# Side-chain swaps in a nanobody designed against the ferric uptake regulation protein

The target is the ferric uptake regulation protein from Pseudomonadota, a member of a family of metal-responsive transcriptional regulators.

Target sequence: MPGVMAKKPTKRRSAADQDKIIVEALRGVGRPLSAYELIEEVRGKGVSAPPTVYRALQRLIEDGLAHRLESLNAFVACDHPHHHGKAVFAICDACGSVKEFDNPAAVKSLQAWAGKNDFSVRSMTMEIRGRCGDCTASHE

Starting nanobody (VHH): QLQLVESGGGLVQAGGSMRLSCAASGSIVGADAGWHRQAPGKQRELVAAITPIRTLYDDSVKGRFTISRDNTKNTVYLQMNSLKVEDTAVYYCARMEDDDGMEYYWGQGTQVTVSS

The two are predicted to dock like this:
Amino acid sequence: MPGVMAKKPTKRRSAADQDKIIVEALRGVGRPLSAYELIEEVRGKGVSAPPTVYRALQRLIEDGLAHRLESLNAFVACDHPHHHGKAVFAICDACGSVKEFDNPAAVKSLQAWAGKNDFSVRSMTMEIRGRCGDCTASHE
Amino acid sequence: QLQLVESGGGLVQAGGSMRLSCAASGSIVGADAGWHRQAPGKQRELVAAITPIRTLYDDSVKGRFTISRDNTKNTVYLQMNSLKVEDTAVYYCARMEDDDGMEYYWGQGTQVTVSS
């Protein structure tokens, strides 16, 4: 028995559909993507215009579903989908791996400084760059 | 306004080599750049990209083409070796500015023709 005979989609996708396509691309690749890489990754998936990708990324970052890695100028999906805005990222310069983790002590220390200096914190990004254990052990 | 000028295209026999250059009117430090190509009757497709974190290649050119850049000359290169007739296309330099809403900036293109 045939299923529902719907017309093929010829209309623009909703913002929710766009956001889903973008976050799934980030998760599926499993490594940081620059804007260039992300646009090319989703080109065949119904989100091809760069401004559309940019606005979806902005929404995802605001919602805590994606992060911009400032030192790489690249994007990752959030491993912890809660919108905290305070994750720490360890980035391996040798293999490009990224590990997301929480460090409440570091966040508290920076917030204490901000409070003491009457600085209103809107966002916080913490990145460490170095060499992961696998790459250090590889003695190349 | 950012301008990109390709050079180095032309006619080459299969198995030969060619290097394309893309000179930018401004700094390329920290930017994503790439080479795309468009064969007659086909859509423009990515050939190679260079970003601050890695290089990327289409599977059809992997091992034969090398993308590189010289930040002091604001120039991106595509070294093409072991050329095949199917590499015949107009090659376009592209650059992505994420600070400008992630828009591609394109050069005018340079023709590469590979004869058998």
């Amino acid at each position: 028995m045939p299923g529902v005979m719907a017309k093929k989609p010829t209309k623009r996708r909703s913002a929710a559909d766009q956001d889903k396509i973008i976050v799934e691309a980030l998760r599926g690749v499993g490594r940081p993507l620059s804007a260039y890489e992300l646009i090319e990754e989703v080109r065949g998936k119904g989100v091809s215009a760069p401004p559309t990708v940019y606005r979806a990324l902005q929404r995802l970052i605001e919602d805590g579903l994606a992060h911009r890695l400032e030192s790489l100028n690249a994007f990752v999906a959030c491993d912890h989908p809660h919108h905290h805005g305070k994750a720490v990222f360890a980035i391996c310069d040798a293999c490009g791996s990224v590990k997301e983790f929480d460090n409440p002590a570091a966040v508290k220390s920076l917030q204490a400084w901000a409070g003491k200096n009457d600085f209103s914190v809107r966002s916080m990004t913490m990145e460490i760059r170095g060499r992961c254990g696998d790459c250090t052990a590889s003695h190349e | 306004q950012l301008q990109l000028v390709e050079s180095g295209g032309g006619l080459v026999q299969a198995g030969g080599s060619m290097r394309l250059s893309c000179a930018a009117s401004g700094s390329i430090v920290g930017a994503d750049a790439g080479w795309h190509r468009q064969a007659p009757g086909k859509q423009r497709e990515l050939v190679a990209a260079i970003t601050p974190i890695r290089t990327l290649y289409d599977d059809s050119v992997k091992g034969r083409f090398t993308i590189s850049r010289d930040n002091t000359k604001n120039t991106v290169y595509l070294q093409m070796n072991s050329l095949k007739v199917e590499d015949t296309a107009v090659y376009y330099c592209a650059r992505m500015e994420d600070d400008d809403g992630m828009e591609y900036y394109w050069g005018q293109g340079t023709q590469v023709t590979v004869s058998s």

Numbering is sequential along each chain and follows no antibody scheme. The site on the target spans helical residues (including A35, Y36, E37, I39, E40, P50, P51, Y54 and L57), strand residues (including R68, N73 and F75) and loop residues R31, P32 and S34.

All structures and binding outcomes here come from a computational model, not from measurement. Each round applies one or more swaps to the incumbent, the best nanobody so far.

## 1. A49R/I53E/G101L

In CDR2, A49 rests on target Y36 and I53 on target P32, while G101 in CDR3 grazes target P50, P51 and Y54. The variant ranks worse than the start. It has no reliable pose, and the three effects cannot be separated.

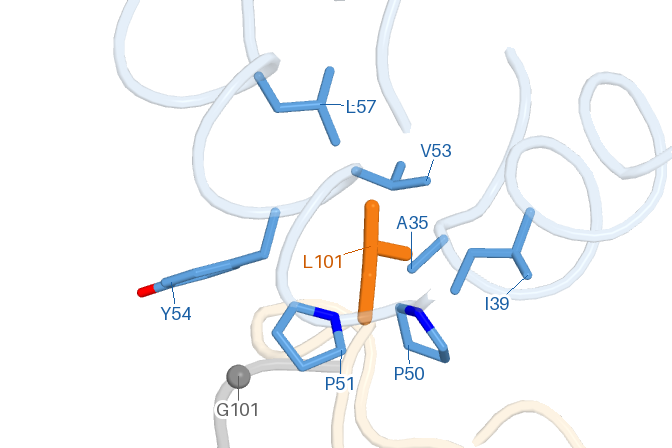
G101L overlaid on the earlier pose near target P50, P51 and Y54, with the old residue gray, the new orange and the target's blue. Here and below, any dashes link polar atoms that lie close in one sampled model; the text counts only contacts that most of the models share.

## 2. L56D

L56 in CDR2 lies against target E37. Aspartate here is predicted to weaken binding. No dependable complex emerges, but repulsion between neighbouring carboxylates is a plausible cause.

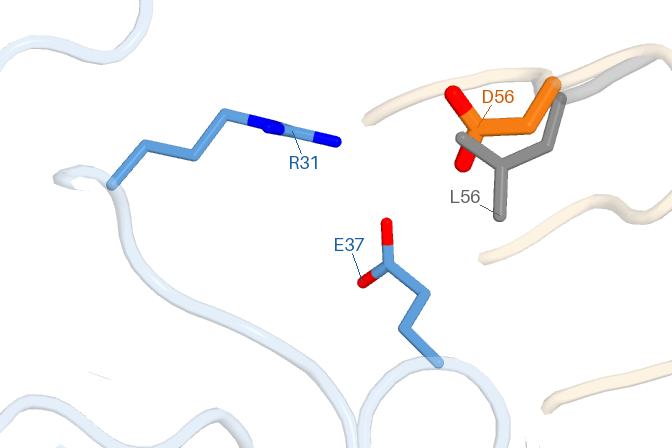
L56D overlaid on the earlier pose, with target R31 and E37.

## 3. M96L

M96 in CDR3 contacts target Y36 and I39. The leucine variant ranks better and becomes the incumbent. L96 keeps both contacts and adds target A35, although binder L46 loses its contact with target Y36. A branched, less flexible side chain may fit this nonpolar patch more snugly.

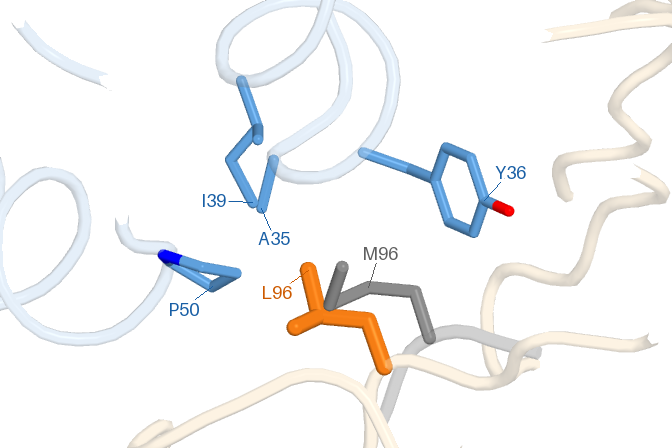
M96L with target A35, Y36, I39 and P50.

## 4. A33M/G101V/E103M

A33 in CDR1 brushes target Y36; in CDR3, G101 grazes target P51 and Y54, and E103 leans on target P51. The combination comes out behind in the prediction. Its placement is uncertain, so contacts cannot explain the result.

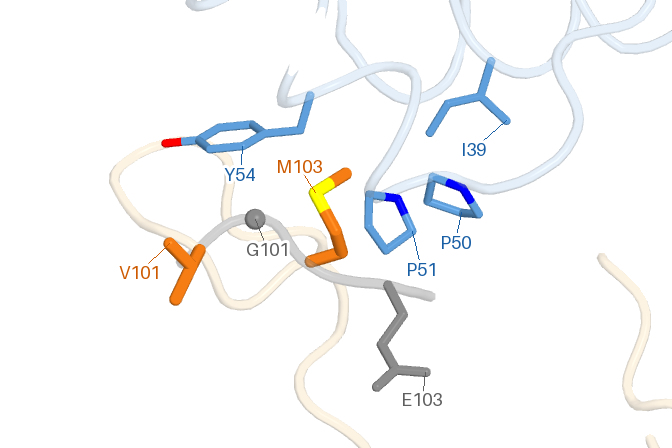
E103M and G101V with target I39, P50, P51 and Y54.

## 5. Y104N

In the incumbent, Y104 of CDR3 lies against target Y36, I39 and P50 and hydrogen-bonds to target E40. Asparagine is expected to reduce affinity greatly. No reliable pose results; a small amide probably cannot cover the nonpolar surface that the ring spans.

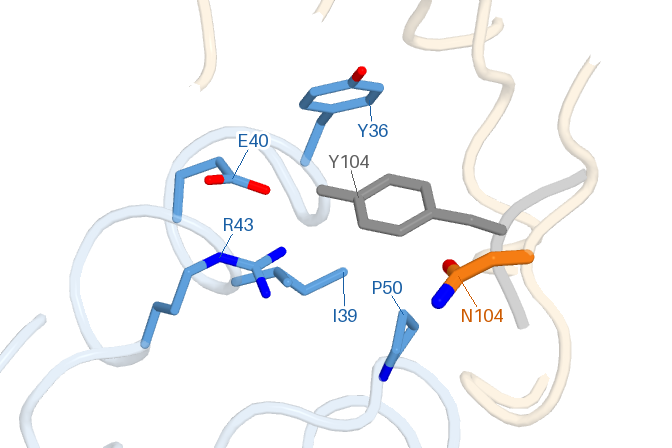
Y104N overlaid on the earlier pose, with target Y36, I39, E40 and P50.

## 6. A49N

The methyl group of binder A49 meets target Y36. With asparagine, the design ranks far worse and cannot be placed with confidence. The swap may bury a polar group without hydrogen-bond partners to replace water.

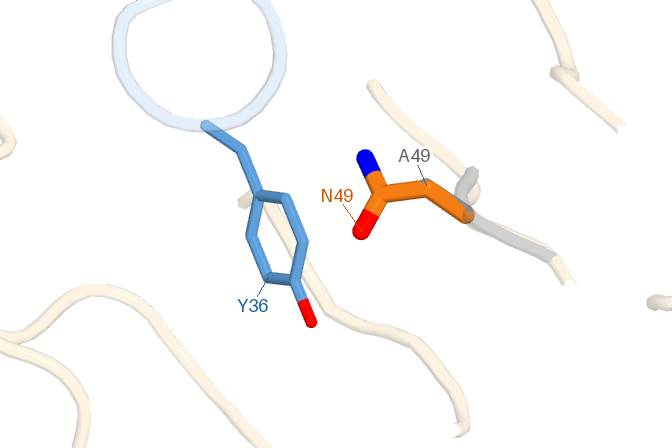
A49N overlaid on the earlier pose beside target Y36.

## 7. A49Q

Glutamine, a longer amide, replaces the same alanine against target Y36. It is predicted to weaken binding sharply. The pose is again unresolved, and the extra reach apparently does not relieve the cost of polarity here.

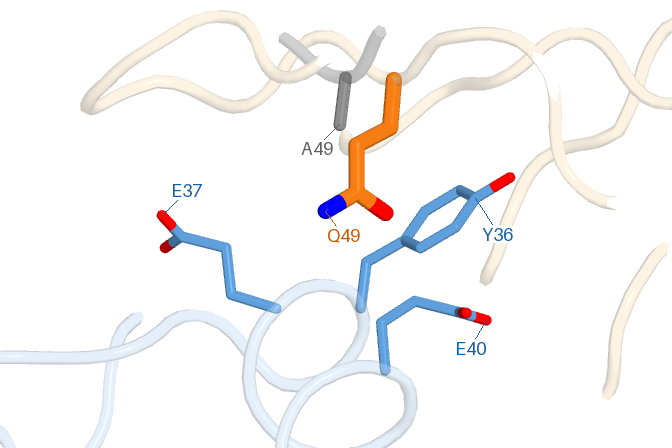
A49Q with target Y36, E37 and E40.

## 8. R54K

R54 in CDR2 forms a salt bridge with target E37 and a hydrogen bond to the target P32 backbone, close to the like-charged target R31. Lysine comes out far behind in the prediction, with no trustworthy pose. Since the charge is conserved, arginine's reach and multiple hydrogen-bond donors probably matter.

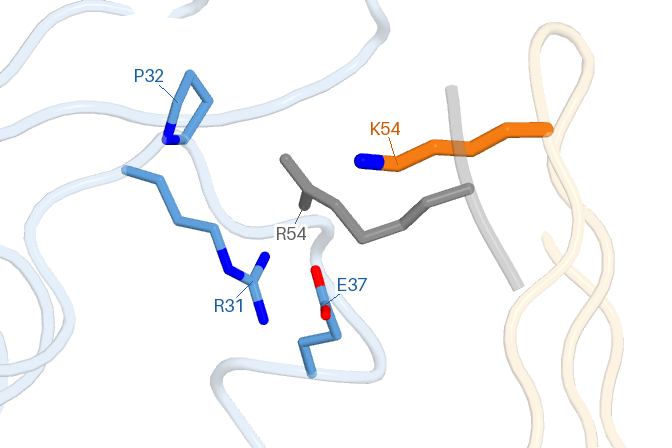
R54K with target R31, P32 and E37.

## 9. I53V/D98R/Y104F

Binder I53 now only skims target L72, binder D98 has no stable partner, and binder Y104 contacts target Y36, I39, E40 and P50. The variant ranks far worse and lacks a credible pose. Losing the tyrosine hydroxyl or bringing positive charge near target R68 could contribute, but neither is tested alone.

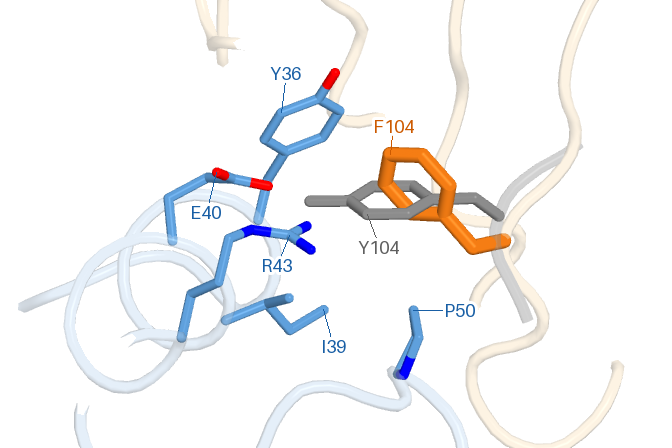
Y104F overlaid on the earlier pose, with target Y36, I39, E40 and P50.

## 10. A33M/A49I/D100V

Binder A33 brushes target Y36, binder A49 rests on it, and D100 in CDR3 grazes target Y54. Together the swaps are predicted to strengthen binding, and all three are carried forward.

I49 contacts target Y36 and E37, M33 remains marginal, and V100 has no steady partner. Binder M102 gains target P50, while binder D32 loses its hydrogen bond to the target Y36 backbone. Position 49 seems to tolerate nonpolar bulk better than amides, but no single swap can be credited.

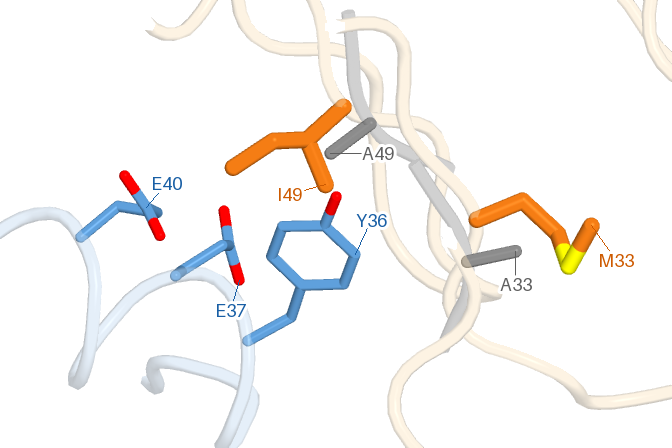
A49I and A33M with target Y36, E37 and E40.

## 11. D98Y

D98 in CDR3, paired with target R68 in the starting design, now only brushes target N73. Tyrosine is expected to enhance affinity and joins the incumbent.

Y98 lies against target Y54, L57, R68 and F75, and covering this largely hydrophobic patch probably explains the gain. Among other shifts, binder D32 regains its bond to the target Y36 backbone, while binder I49 loses target E37.

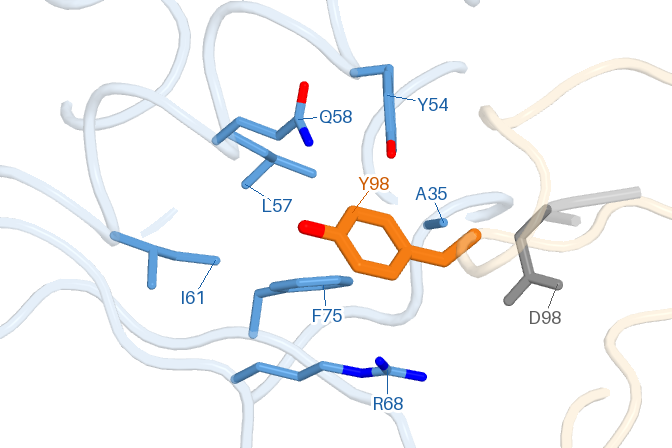
D98Y with target Y54, L57, R68 and F75.

## 12. I49A/P52A

In CDR2, I49 sits on target Y36 and P52 makes no consistent contact. The pair comes out ahead in the prediction and is retained.

The restored A49 still meets target Y36, and A52 grazes target L72. Binder L46 regains target Y36, while binder T51 loses target E37. Less crowding or a more adaptable loop could be responsible; the swaps are not tested separately.

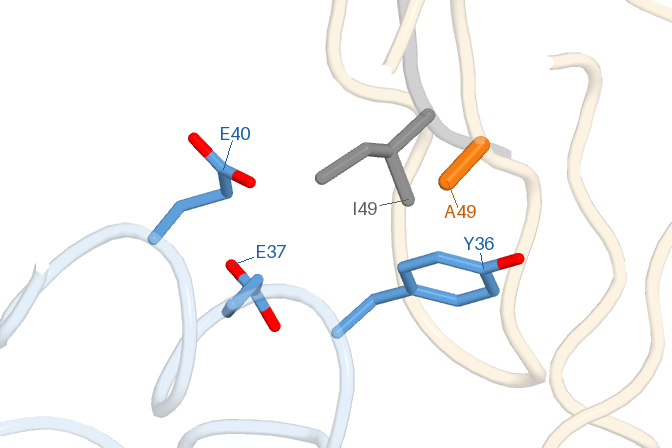
I49A with target Y36, E37 and E40.

## 13. G34Y

G34 in CDR1 makes only glancing contact with target Y36. Tyrosine is predicted to weaken binding severely, and no reliable pose is found. There may be no room for a ring, or the backbone may depend on glycine's flexibility.

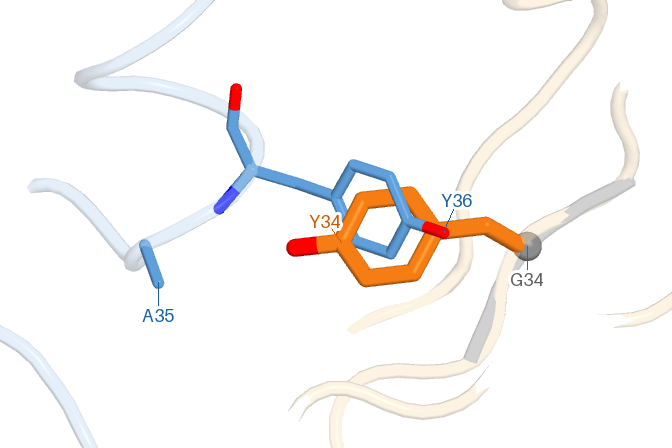
G34Y overlaid on the earlier pose, with target A35 and Y36.

## 14. Y98G

Binder Y98 covers target Y54, L57, R68 and F75. The glycine variant ranks far worse. G98 merely skims target A35, Y54 and F75, binder M102 trades target I39 for F75, and binder D32 loses its bond to the target Y36 backbone. This supports a packing role for the ring, though glycine may also loosen the loop.

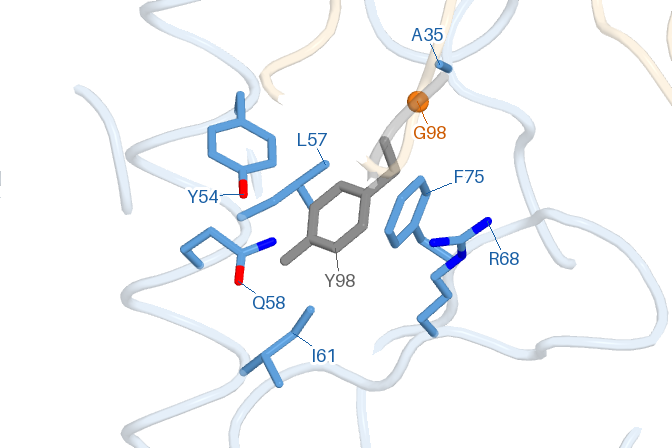
Y98G with target A35, Y54, L57, R68 and F75.

## 15. I53R

Binder I53 contacts target P32 and L72. Arginine leaves predicted binding essentially unchanged, so the incumbent stays. R53 keeps only target L72, and binder R54 loses its bond to the target P32 backbone and its packing against target E37. The contacts do not explain why these losses cost so little.

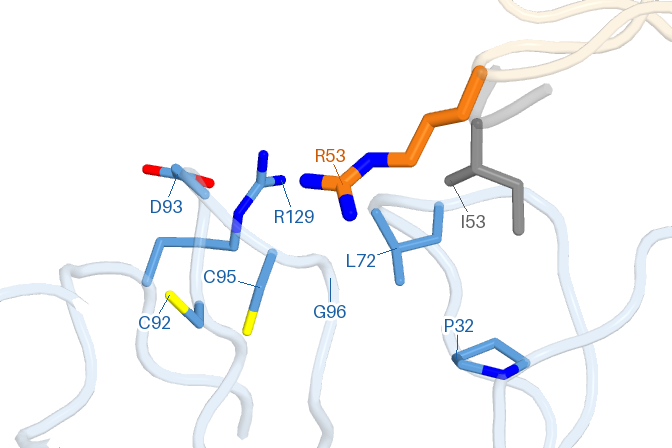
I53R with target P32, L72, D93 and R129.

## 16. R54K/Y104F

Binder R54 bonds to target E37 and the P32 backbone, while binder Y104 rests on target Y36 and P50. The double swap is expected to reduce affinity.

F104 preserves both ring contacts. K54 still lies against target R31 and E37 but forms neither the salt bridge nor the hydrogen bond, and binder D32 loses its bond to the target Y36 backbone. Round 8 makes lysine the likelier cause, without clearing phenylalanine.

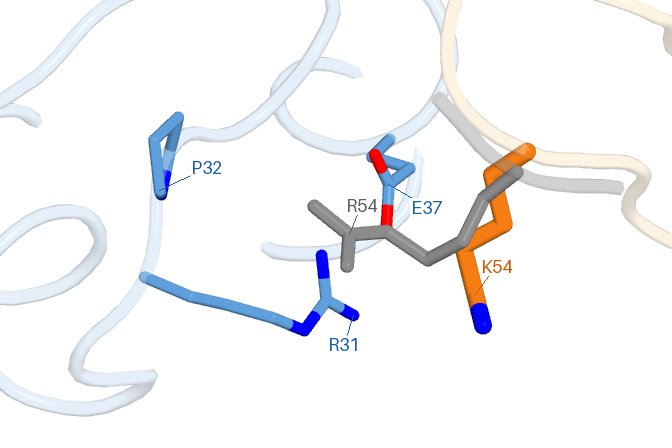
R54K beside target R31, P32 and E37.

## 17. D99N/Y104P

In CDR3, D99 forms a salt bridge with target R68, and Y104 contacts target Y36 and P50. The variant comes out far behind in the prediction.

N99 only brushes target R68 and E70, and P104 retains target P50 alone. Binder D32 exchanges its bonds to the target A35 and Y36 backbone for one to target N73. The lost charge, the lost ring and proline's backbone constraint may all contribute.

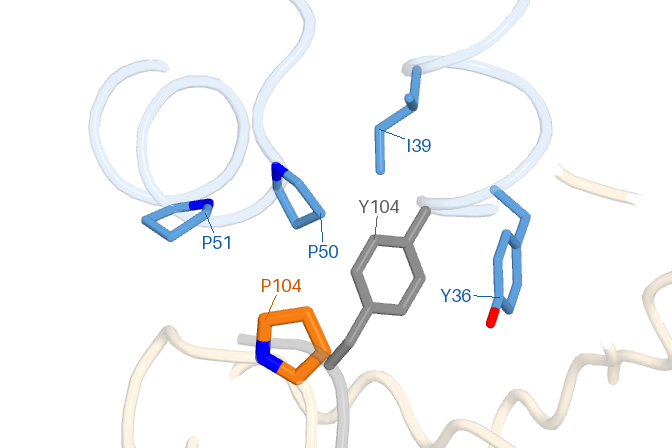
Y104P with target Y36, I39, P50 and P51.

## The final design and what the target favors

The best design is the incumbent from round 12: QLQLVESGGGLVQAGGSMRLSCAASGSIVGADMGWHRQAPGKQRELVAAITAIRTLYDDSVKGRFTISRDNTKNTVYLQMNSLKVEDTAVYYCARLEYDVGMEYYWGQGTQVTVSS

It carries A33M/P52A/M96L/D98Y/D100V and ranks far better than the start, with moderate confidence in its predicted interface. Of these swaps, only M96L and D98Y are tested singly.

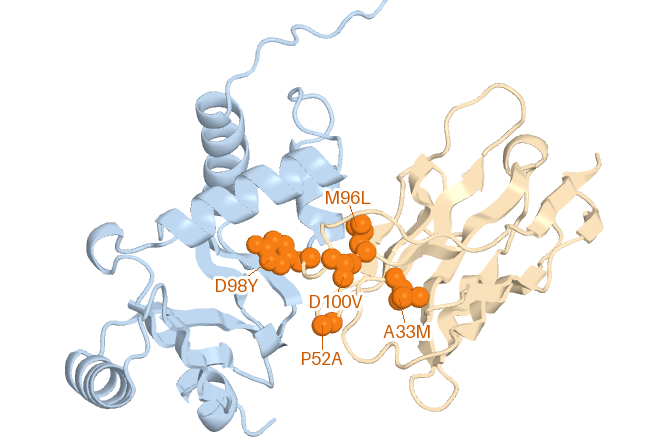
The final complex, with the target pale blue, the binder pale orange and side chains that differ from the start as orange spheres.

The predictions favor a binder that encloses target Y36. Binder L46, A49, L56, L96 and Y104 surround it, while binder H36 hydrogen-bonds to it and binder D32 to its backbone. Leucine is preferred to methionine at binder position 96, tyrosine is the best-supported choice at 104, and 49 suits a nonpolar residue, with alanine sufficient.

A second patch, around target Y54, L57 and F75, favors an aromatic ring at binder position 98, with binder M102 alongside. At the polar edges, the predictions favor arginine at binder position 54, bridging target E37 and the P32 backbone, and less certainly aspartate at 99, facing target R68. Binder position 53 accepts isoleucine or arginine.

On the binder, the predictions disfavor polar side chains at 49, an acid at 56, lysine at 54, a bulky ring at 34, and removal of the ring at 98 or 104.